Designing a minibinder for MinC

A protein surface that mixes oily side chains, charged groups and exposed backbone poses a chemical problem: a partner must cover it closely without leaving buried polar groups unpaired. Here the surface belongs to the probable septum site-determining protein MinC of Clostridioides difficile, and the partner is a 75-residue helical minibinder. All structures and outcomes below are computed predictions, not measurements.

Target sequence: MSLREICSQELVEFKGNKRGIIVNIKREAPFEEIQEKIINKLEAYVGFFNGAKISKINSDCLTDMEILELKEGITSRFDVEFVEDQKIEENSNFPTKYVNTLRSGENIEFEGDVVILNDMKPGSKVLSKSNTVVMGDINAGAKVVAGGNVFVMGKIEGFVHAGAEGNEFAYVVAGNLNPKILQIADNIAEAPDDEENYESESEISPEIAFVSNGRIVIESYLSKLDK

Starting binder: SKKEKNYNKKEKQIIEFNIELISRIIDRAKNVEEGERELEKLFDYVERKHKGTLVYESLVKLLYKGFEILRFEKL

The two are predicted to dock like this:
């Protein structure tokens, strides 16, 4: 056995499967060394098969932040795509679908959780079998139907249906809860349809809506951030 | 007038990677203080890596929203 064979113990191993490349980091090393090795191997591999897919990066030594930096570095340098891995094999959960902004006329239907990173524009719709998170506003004329809970960081002015598959324990949380129609399971609440809302916009007051005694109840949702 | 941002395929993936990490930080945090420390580390990374790029503003907004979600959920 030559010294080269002994010294050539692999730091980074690529394995193929039907979904793409699995990147295995075989021993502890400085992040910069690992990144350089991966980039060098990708250059050799991607040169033959442009558009490669990476299904997984396995490491015992890299932190979540280092894995993020690695993924971003690979994505920036190569025409590769990271694809979802073993979560598809899990029977208990579906992968989460992330969407930047949902524009007018766009409809999303998904079996798992849906996260909208910005606003839902008028005329947009989400149907999720699980939870829906909206990081912005649900504008008037937009619609969310979720099998589970609905979380909205901004204002709800559109239509929201939580617990759509009959889950009476589902709830809706919003930074400003002002929907035209709010539904939880089979329970419906409709906003009064008379006044202009000059007063409703100045308050950032998180609220939770849930079912109690067959009625939708809306309460203040205070964070327990004492001290 | 509103401006729509059109991210290319690579930029969309970068945004997605950061969302996944934000979500994981929130899910794993034992309390607000721990979650805030981890989100601050990610904020420092975004400042160092993405400042001046097209994705920067979106990533910063996501991080601020992540802090808000954390405070909602980790009482």
């Amino acid at each position: 056995m030559s010294l080269r064979e002994i010294c050539s113990q692999e730091l980074v191993e690529f394995k193929g499967n039907k979904r793409g490349i699995i990147v295995n980091i075989k021993r502890e090393a400085p992040f910069e060394e690992i990144q350089e090795k991966i980039i060098n191997k990708l250059e050799a591999y991607v040169g033959f098969f442009n558009g490669a897919k990476i299904s997984k990066i396995n490491s015992d030594c890299l932190t979540d932040m280092e894995i993020l930096e690695l993924k971003e570095g690979i994505t920036s340098r190569f025409d590769v795509e990271f694809v979802e891995d073993q979560k598809i094999e899990e029977n208990s959960n579906f992968p989460t679908k992330y969407v930047n902004t949902l524009r007018s006329g766009e409809n999303i239907e998904f079996e798992g959780d849906v996260v909208i990173l910005n606003d839902m524009k008028p005329g947009s719709k989400v149907l999720s079998k699980s939870n829906t998170v909206v990081m912005g506003d649900i504008n008037a004329g937009a619609k969310v139907v979720a099998g589970g809970n609905v979380f909205v960081m901004g204002k709800i002015e559109g239509f929201v249906h939580a617990g759509a598959e009959g889950n009476e324990f589902a709830y809706v949380v919003a930074g400003n809860l002002n929907p035209k129609i709010l539904q939880i399971a089979d329970n419906i609440a409709e906003a009064p349809d008379d006044e202009e809302n000059y007063e409703s916009e100045s308050e950032i007051s998180p609220e939770i809506a849930f079912v109690s005694n067959g009625r939708i109840v809306i309460e203040s949702y205070l964070s327990k951030l004492d001290k | 007038s509103k401006k729509e941002k059109n991210y290319n395929k690579k930029e969309k993936q970068i945004i997605e990677f950061n969302i996944e990490l934000i979500s994981r930080i929130i899910d794993r945090a034992k309390n607000v203080e721990e979650g805030e420390r981890e989100l601050e580390k990610l904020f420092d990374y975004v400042e160092r890596k993405h400042k001046g790029t097209l994705v920067y503003e979106s990533l910063v907004k996501l991080l601020y929203k992540g802090f808000e979600i954390l405070r909602f959920e980790k009482l």

Mutations are always in the binder. Each mutant is built on, and compared with, the baseline, meaning the best design so far.

Q: What do Y7N, in a loop, and R28H, in helix 1, do to the starting design?

A: The pair is predicted to impair binding. Neither the start nor the mutant can be placed reliably on MinC, so contacts cannot explain the difference. The start remains the baseline.

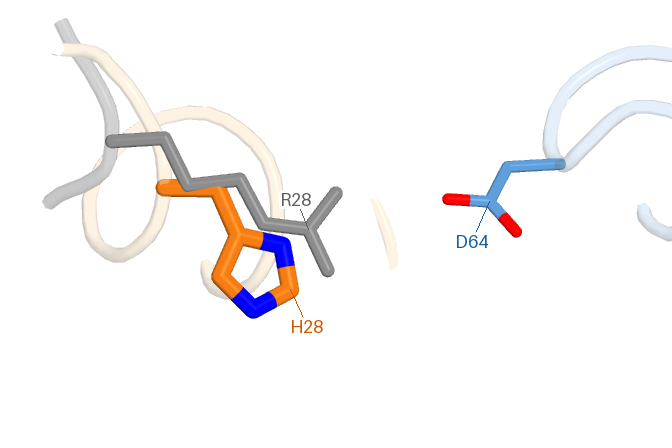
R28H near target Asp64, with the old side chain gray, the new one orange and target residues blue. Dashes in these pictures mark polar contacts in a single prediction; a bond that most other predictions lack is treated as absent in the text.

Q: What follows from the charge reversal E16R in helix 1?

A: Predicted affinity rises sharply, and this mutant becomes the baseline. The binder now takes a definite position, with Arg16 hydrogen bonding to the backbone of target Phe82 and lying against target Tyr98. Arginine can donate a hydrogen bond where glutamate cannot, and probably suits the nearby acidic target Glu84 better.

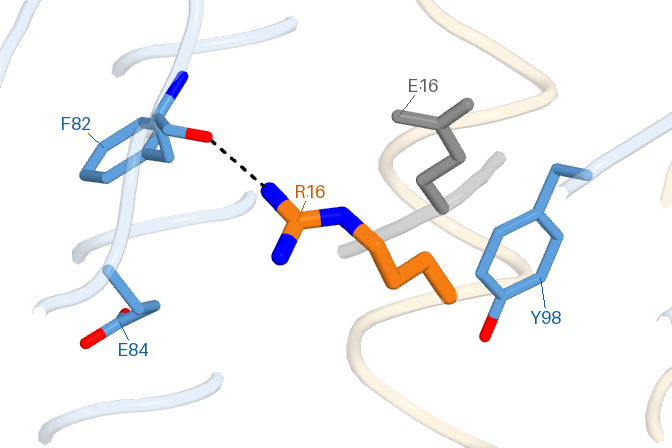
E16R with target Phe82, Glu84 and Tyr98.

Q: How does Y45N in helix 2 fare together with E68L in helix 3?

A: The mutant scores far below the baseline and is dropped. Binder Tyr45 covers target Met65, Leu68, Glu69 and Glu72, hydrogen bonding to the last, whereas asparagine reaches only Met65. The new leucine at 68 gains nonpolar contacts but gives up a bond to the backbone of target Tyr221. Lost packing at 45 is a plausible cause, though neither mutation is isolated.

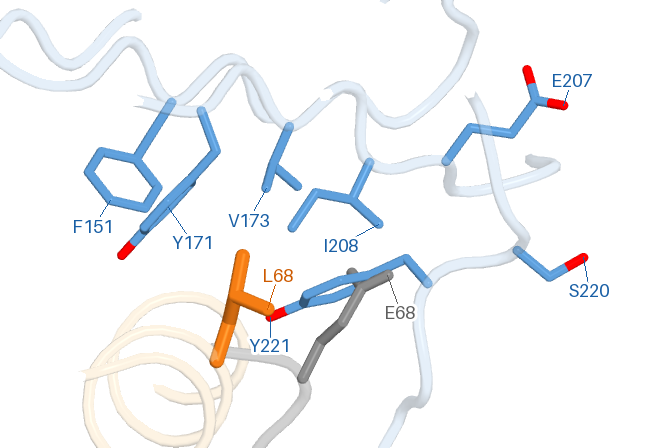
E68L with target Phe151, Tyr171, Val173, Ile208 and Tyr221.

Q: What happens with F17D in helix 1 and F72W in helix 3?

A: The modelled interface deteriorates severely, and the baseline stands. Binder Phe17 had rested on target Leu68, Lys71 and Phe82, and binder Phe72 on target Tyr171, Ile208, Phe210 and Tyr221. The mutant has no dependable placement, so its contacts cannot show whether the short acid or the larger ring is responsible.

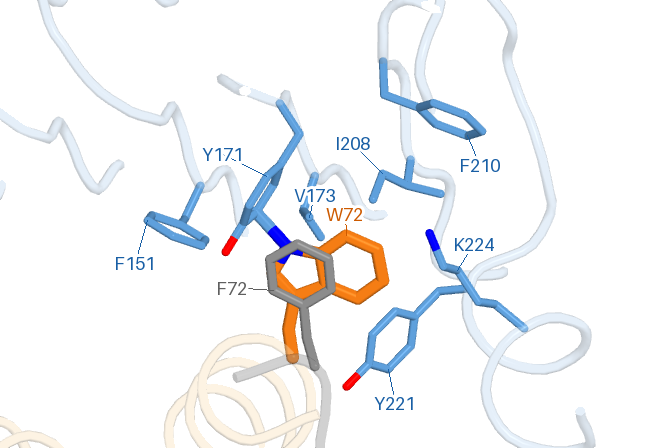
F72W with target Tyr171, Ile208, Phe210 and Tyr221.

Q: Does I19L in helix 1 change anything?

A: It is predicted to be tolerated, with no gain, and is not kept. Both isomers only graze target Tyr98 and Val115, so moving the branch point presumably matters little.

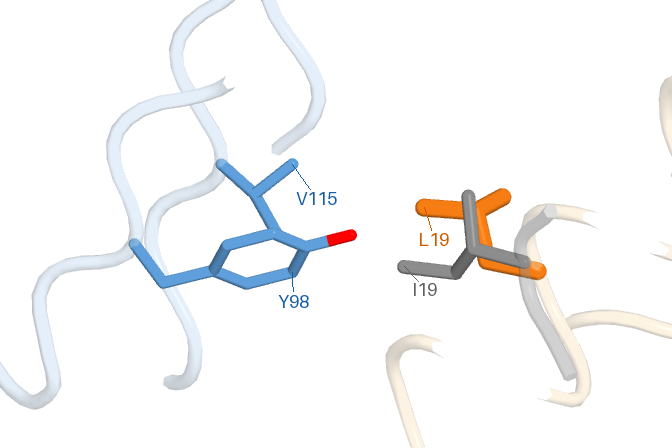
I19L with target Tyr98 and Val115.

Q: What is the effect of R16L with L21K, both in helix 1?

A: Predicted affinity falls steeply, and both are discarded. The binder no longer settles convincingly on MinC. Leucine cannot make the side-chain hydrogen bond from Arg16 to target Phe82, and lysine puts a charge where binder Leu21 met target Asp64 and Leu68. Either change could contribute.

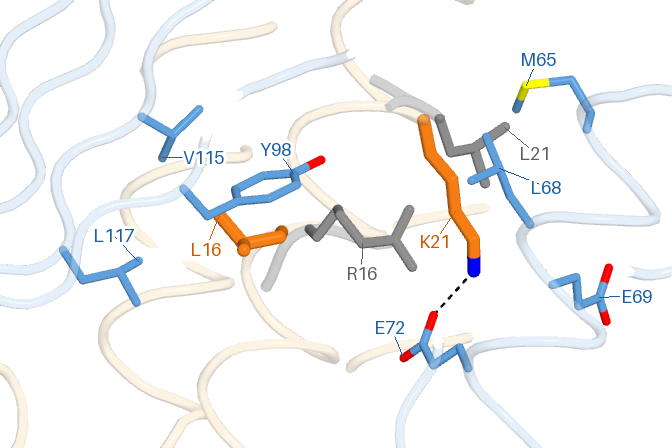
L21K and R16L with target Met65, Leu68, Tyr98 and Leu117.

Q: How does the loop mutation Y7L perform alone?

A: It is predicted to be highly damaging, so Tyr7 stays. The tyrosine lies against target Leu117, while leucine makes only a main-chain hydrogen bond to target Asn100. Binder Lys12 and Ile15 also lose Leu117, suggesting that the ring helps seat this whole end of the binder.

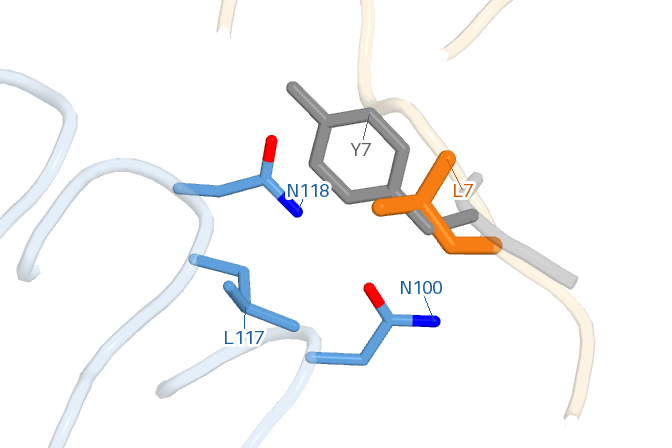
Y7L with target Asn100, Leu117 and Asn118.

Q: What comes of S58A and K65F in helix 3?

A: The modelled interface improves, and both enter the baseline. Position 58 hardly reaches target Met135 in either form. Phe65 gives up the lysine's salt bridge to target Glu207, keeps target Met153, Val173 and Ala174, and adds Val152, Gly175 and Pro206. A ring probably suits this nonpolar patch, although the mutations are not tested separately.

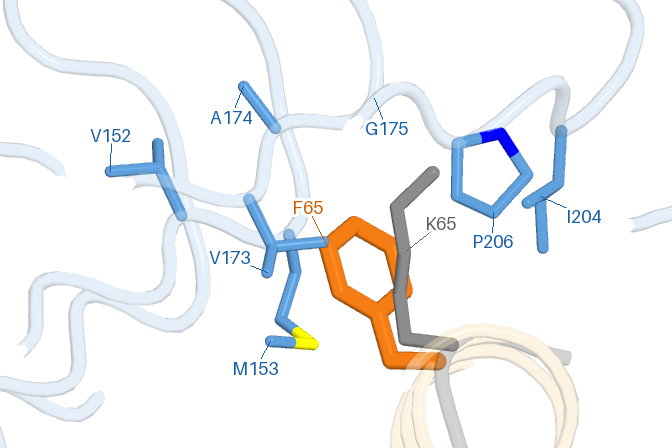
K65F with target Val152, Met153, Val173, Ala174, Gly175 and Pro206.

Q: Where does K12I in helix 1, paired with E68I in helix 3, land?

A: This mutant scores above the baseline and replaces it. Ile12 keeps the contact with target Leu117 and adds Tyr98. Ile68 loses the glutamate's hydrogen bonds to the target backbone, but fits against target Pro206, Ile208, Tyr221 and Ser223. Both remove a charge from largely nonpolar surroundings, which may explain their joint benefit.

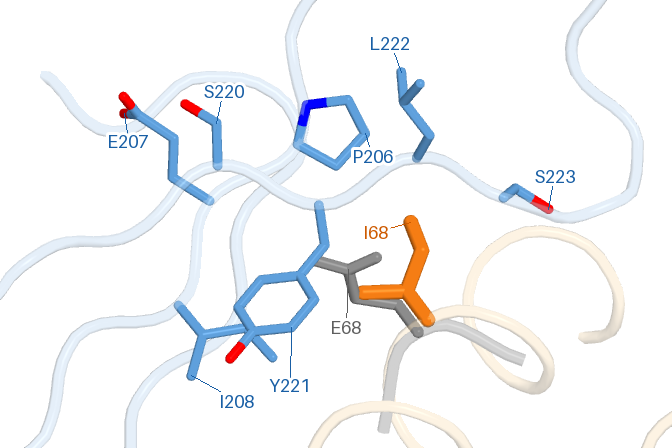
E68I with target Pro206, Ile208, Tyr221 and Ser223.

Q: What does F17E do in helix 1?

A: Predicted affinity holds about level, and Phe17 is retained. The ring touches target Leu68, Lys71, Glu72 and Phe82, whereas glutamate keeps only Lys71 and forms a salt bridge with it. That pairing may offset the lost packing.

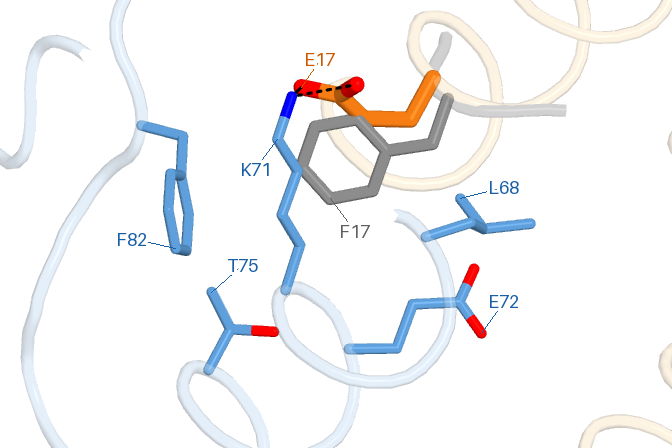
F17E with target Leu68, Lys71, Glu72 and Phe82.

Q: How do K41W and Y45L in helix 2 compare with the baseline?

A: They score about the same and are not adopted. Leu45 keeps target Leu68 and Glu69 but loses Met65 and Glu72, while Trp41 covers Met65, which the lysine scarcely reached. Leucine may preserve enough of the packing that asparagine lost, or tryptophan may compensate.

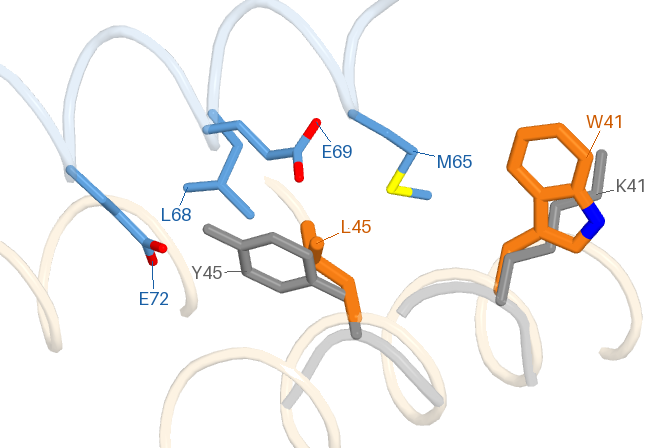
Y45L and K41W with target Met65, Leu68, Glu69 and Glu72.

Q: What results from I14A in helix 1 with F72Y in helix 3?

A: The pair is predicted to be tolerated, leaving the baseline as it is. Alanine largely gives up the contact between binder Ile14 and target Glu72. Binder Tyr72 meets the same target residues as phenylalanine, so there seems to be room for its hydroxyl.

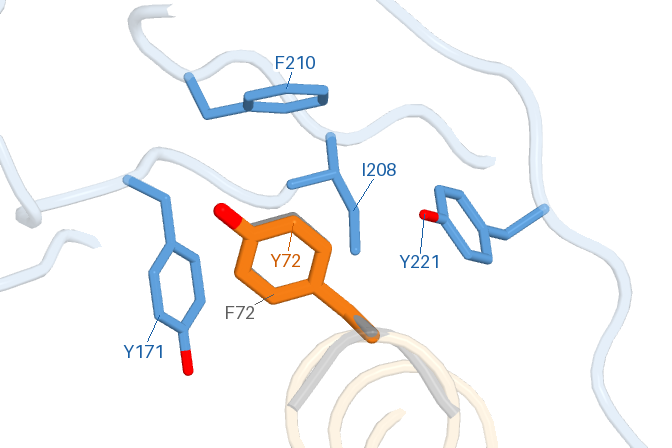
F72Y with target Tyr171, Ile208, Phe210 and Tyr221.

Q: What about E36Y and K41L, both in helix 2?

A: The modelled interface is about as good as before, and neither is kept. Binder Glu36 touches target Lys224, but tyrosine finds no lasting partner. Position 41 only brushes target Met65 as either lysine or leucine.

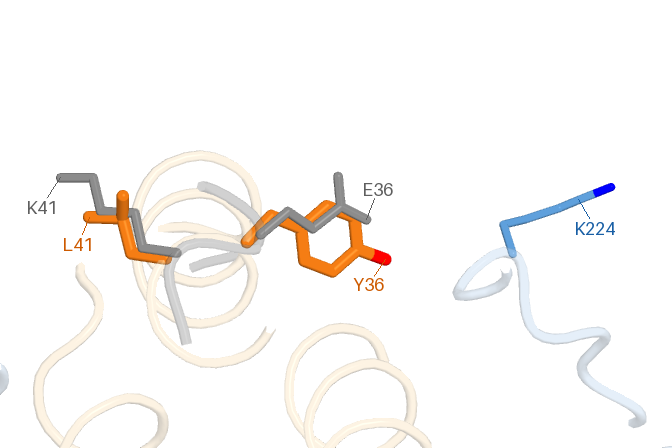
E36Y and K41L with target Lys224.

Q: And E36Y by itself?

A: Predicted affinity is again essentially unchanged, so Glu36 stays. The contact with target Lys224 appears dispensable, and the previous pair was probably not hiding opposing effects.

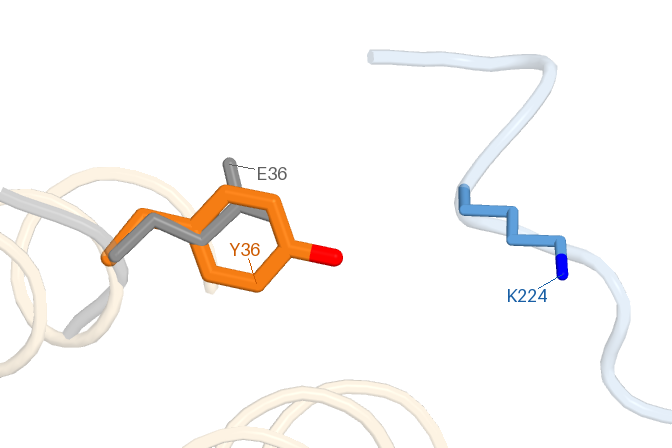
E36Y with target Lys224.

Q: How does helix 3 respond to F65Y with F72M?

A: The combination is predicted to impair binding and is set aside. Tyr65 adds hydrogen bonds to the backbone of target Val152 and Gly175, while Met72 loses target Phe210 and Tyr221. The binder's loop also loses contacts with target Asn100. Reduced aromatic packing, or the cost of burying a hydroxyl, may outweigh the new bonds.

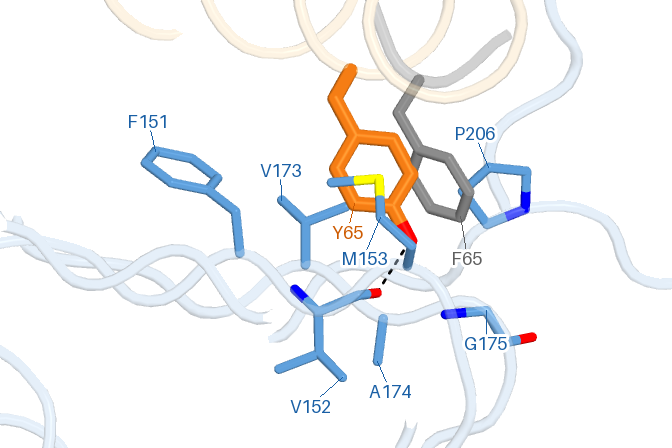
F65Y with target Phe151, Val152, Met153, Val173 and Gly175.

Q: What is the outcome of Y64K in helix 3?

A: It scores level with the baseline and is not carried forward. Lysine loses target Pro206, keeps Ser223 and Leu225, and replaces a hydrogen bond to target Asp226 with a salt bridge. The exchange looks roughly even.

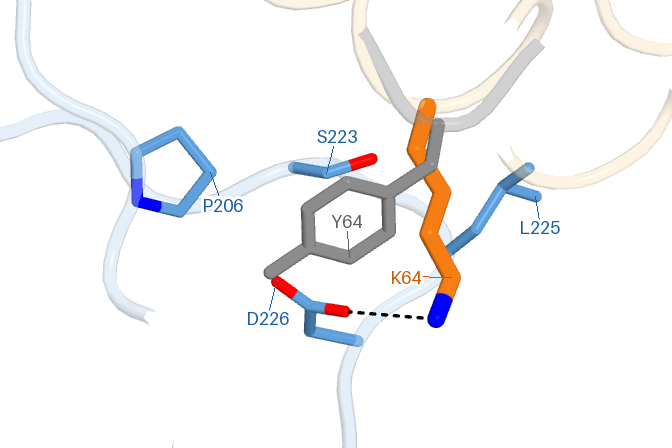
Y64K with target Pro206, Ser223, Leu225 and Asp226.

Q: What happens when Y7L in the loop accompanies F17V in helix 1?

A: Predicted affinity falls, and the baseline holds. Val17 keeps target Leu68 and Lys71 but loses Glu72 and Phe82. Leu7 touches target Leu117 this time, though it no longer packs against target Asn100, and binder Ile15 again loses Leu117. The earlier result makes Y7L a suspect without clearing F17V.

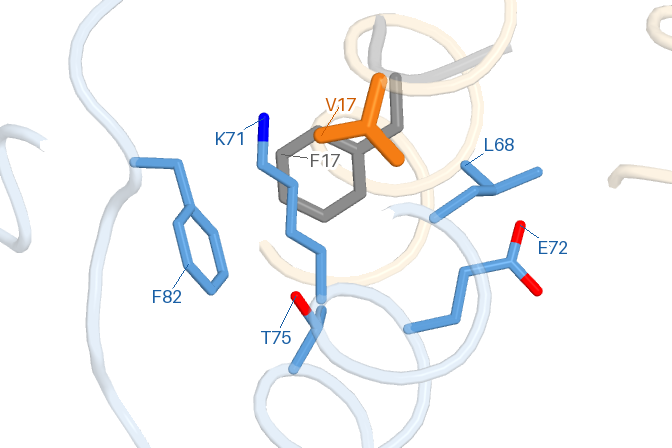
F17V with target Leu68, Lys71, Glu72 and Phe82.

Q: How does F43E in helix 2 fare with F72W in helix 3?

A: Together they are predicted to be tolerated, but do not displace the baseline. Glu43 loses the phenylalanine's contact with target Leu225. Trp72 keeps target Tyr171, Ile208 and Phe210 while losing Tyr221. This points to F17D in the earlier pairing with F72W, although the baselines differ. Aspartate may be too short to compensate as glutamate does.

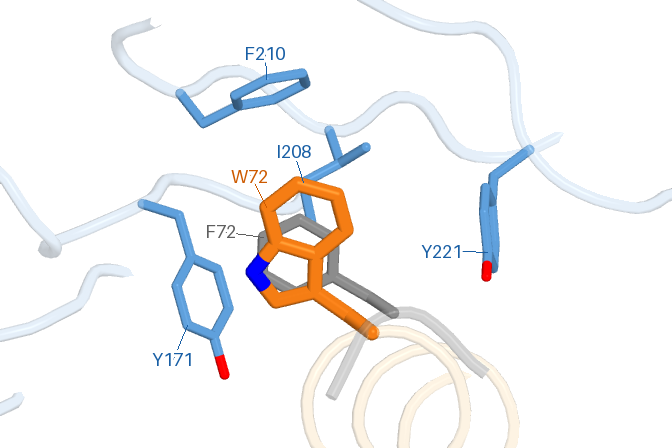
F72W with target Tyr171, Ile208, Phe210 and Tyr221.

Q: What do E4K in the loop and F67Y in helix 3 do together?

A: The modelled interface deteriorates, and neither is kept. Binder Glu4 hydrogen bonds to target Thr101 and pairs with Lys121, and lysine does neither. Neighbouring loop bonds to target Asn100 and Asn118 also disappear, and binder Tyr67 loses target Leu225. The charge reversal may loosen the loop, but F67Y could share the blame.

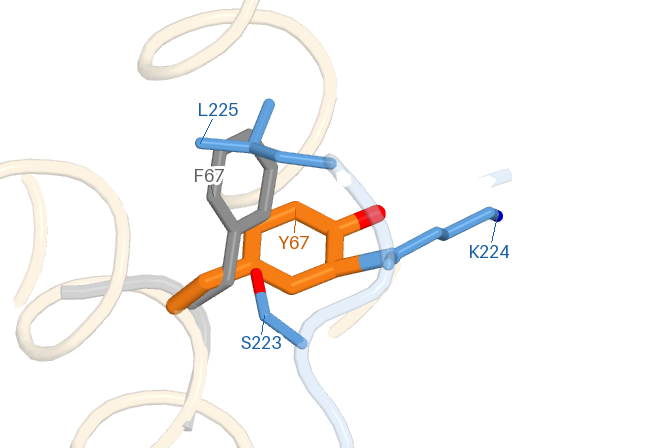
F67Y with target Ser223, Lys224 and Leu225.

The best design overall carries K12I, E16R, S58A, K65F and E68I, and its predicted binding is far better than that of the start.

Final binder: SKKEKNYNKKEIQIIRFNIELISRIIDRAKNVEEGERELEKLFDYVERKHKGTLVYEALVKLLYFGFIILRFEKL

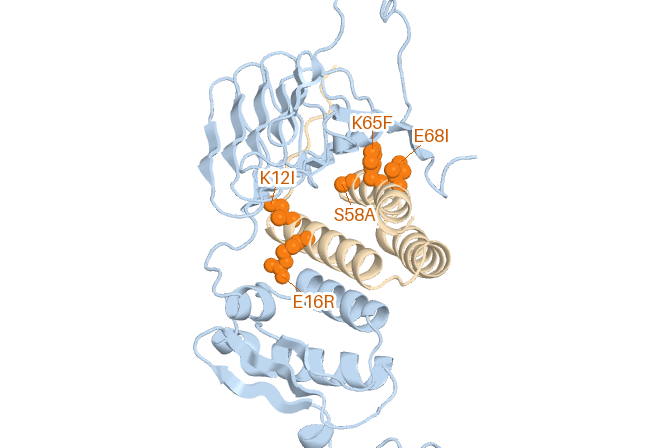
The final complex, with MinC pale blue, the binder pale orange and side chains that differ from the start as orange spheres.

In helix 1, the predictions most clearly favor arginine at 16, where it bonds to the backbone of target Phe82 and lies on Tyr98. In the preceding loop they favor tyrosine at 7, beside target Leu117, and possibly glutamate at 4, opposite target Lys121. Binder Phe17, Leu21 and Tyr45 cover the target helix around Leu68. Sizeable side chains with nonpolar surface appear to suit that area, although glutamate can serve at 17.

Along helix 3, the predictions favor nonpolar packing: phenylalanine at 65, isoleucine at 68 and an aromatic ring at 72. These preferences, like that for isoleucine at 12 in helix 1, rest on paired mutations. Binder positions 14, 19, 36, 41, 43 and 64 accept the substitutions tried.

The models argue against glutamate at 16 and leucine at 7 and, less certainly, against short polar residues at 17 or 45, leucine at 16, lysine at 4 or 21, and methionine at 72. An added hydrogen bond is no assurance of higher predicted affinity when packing is lost elsewhere.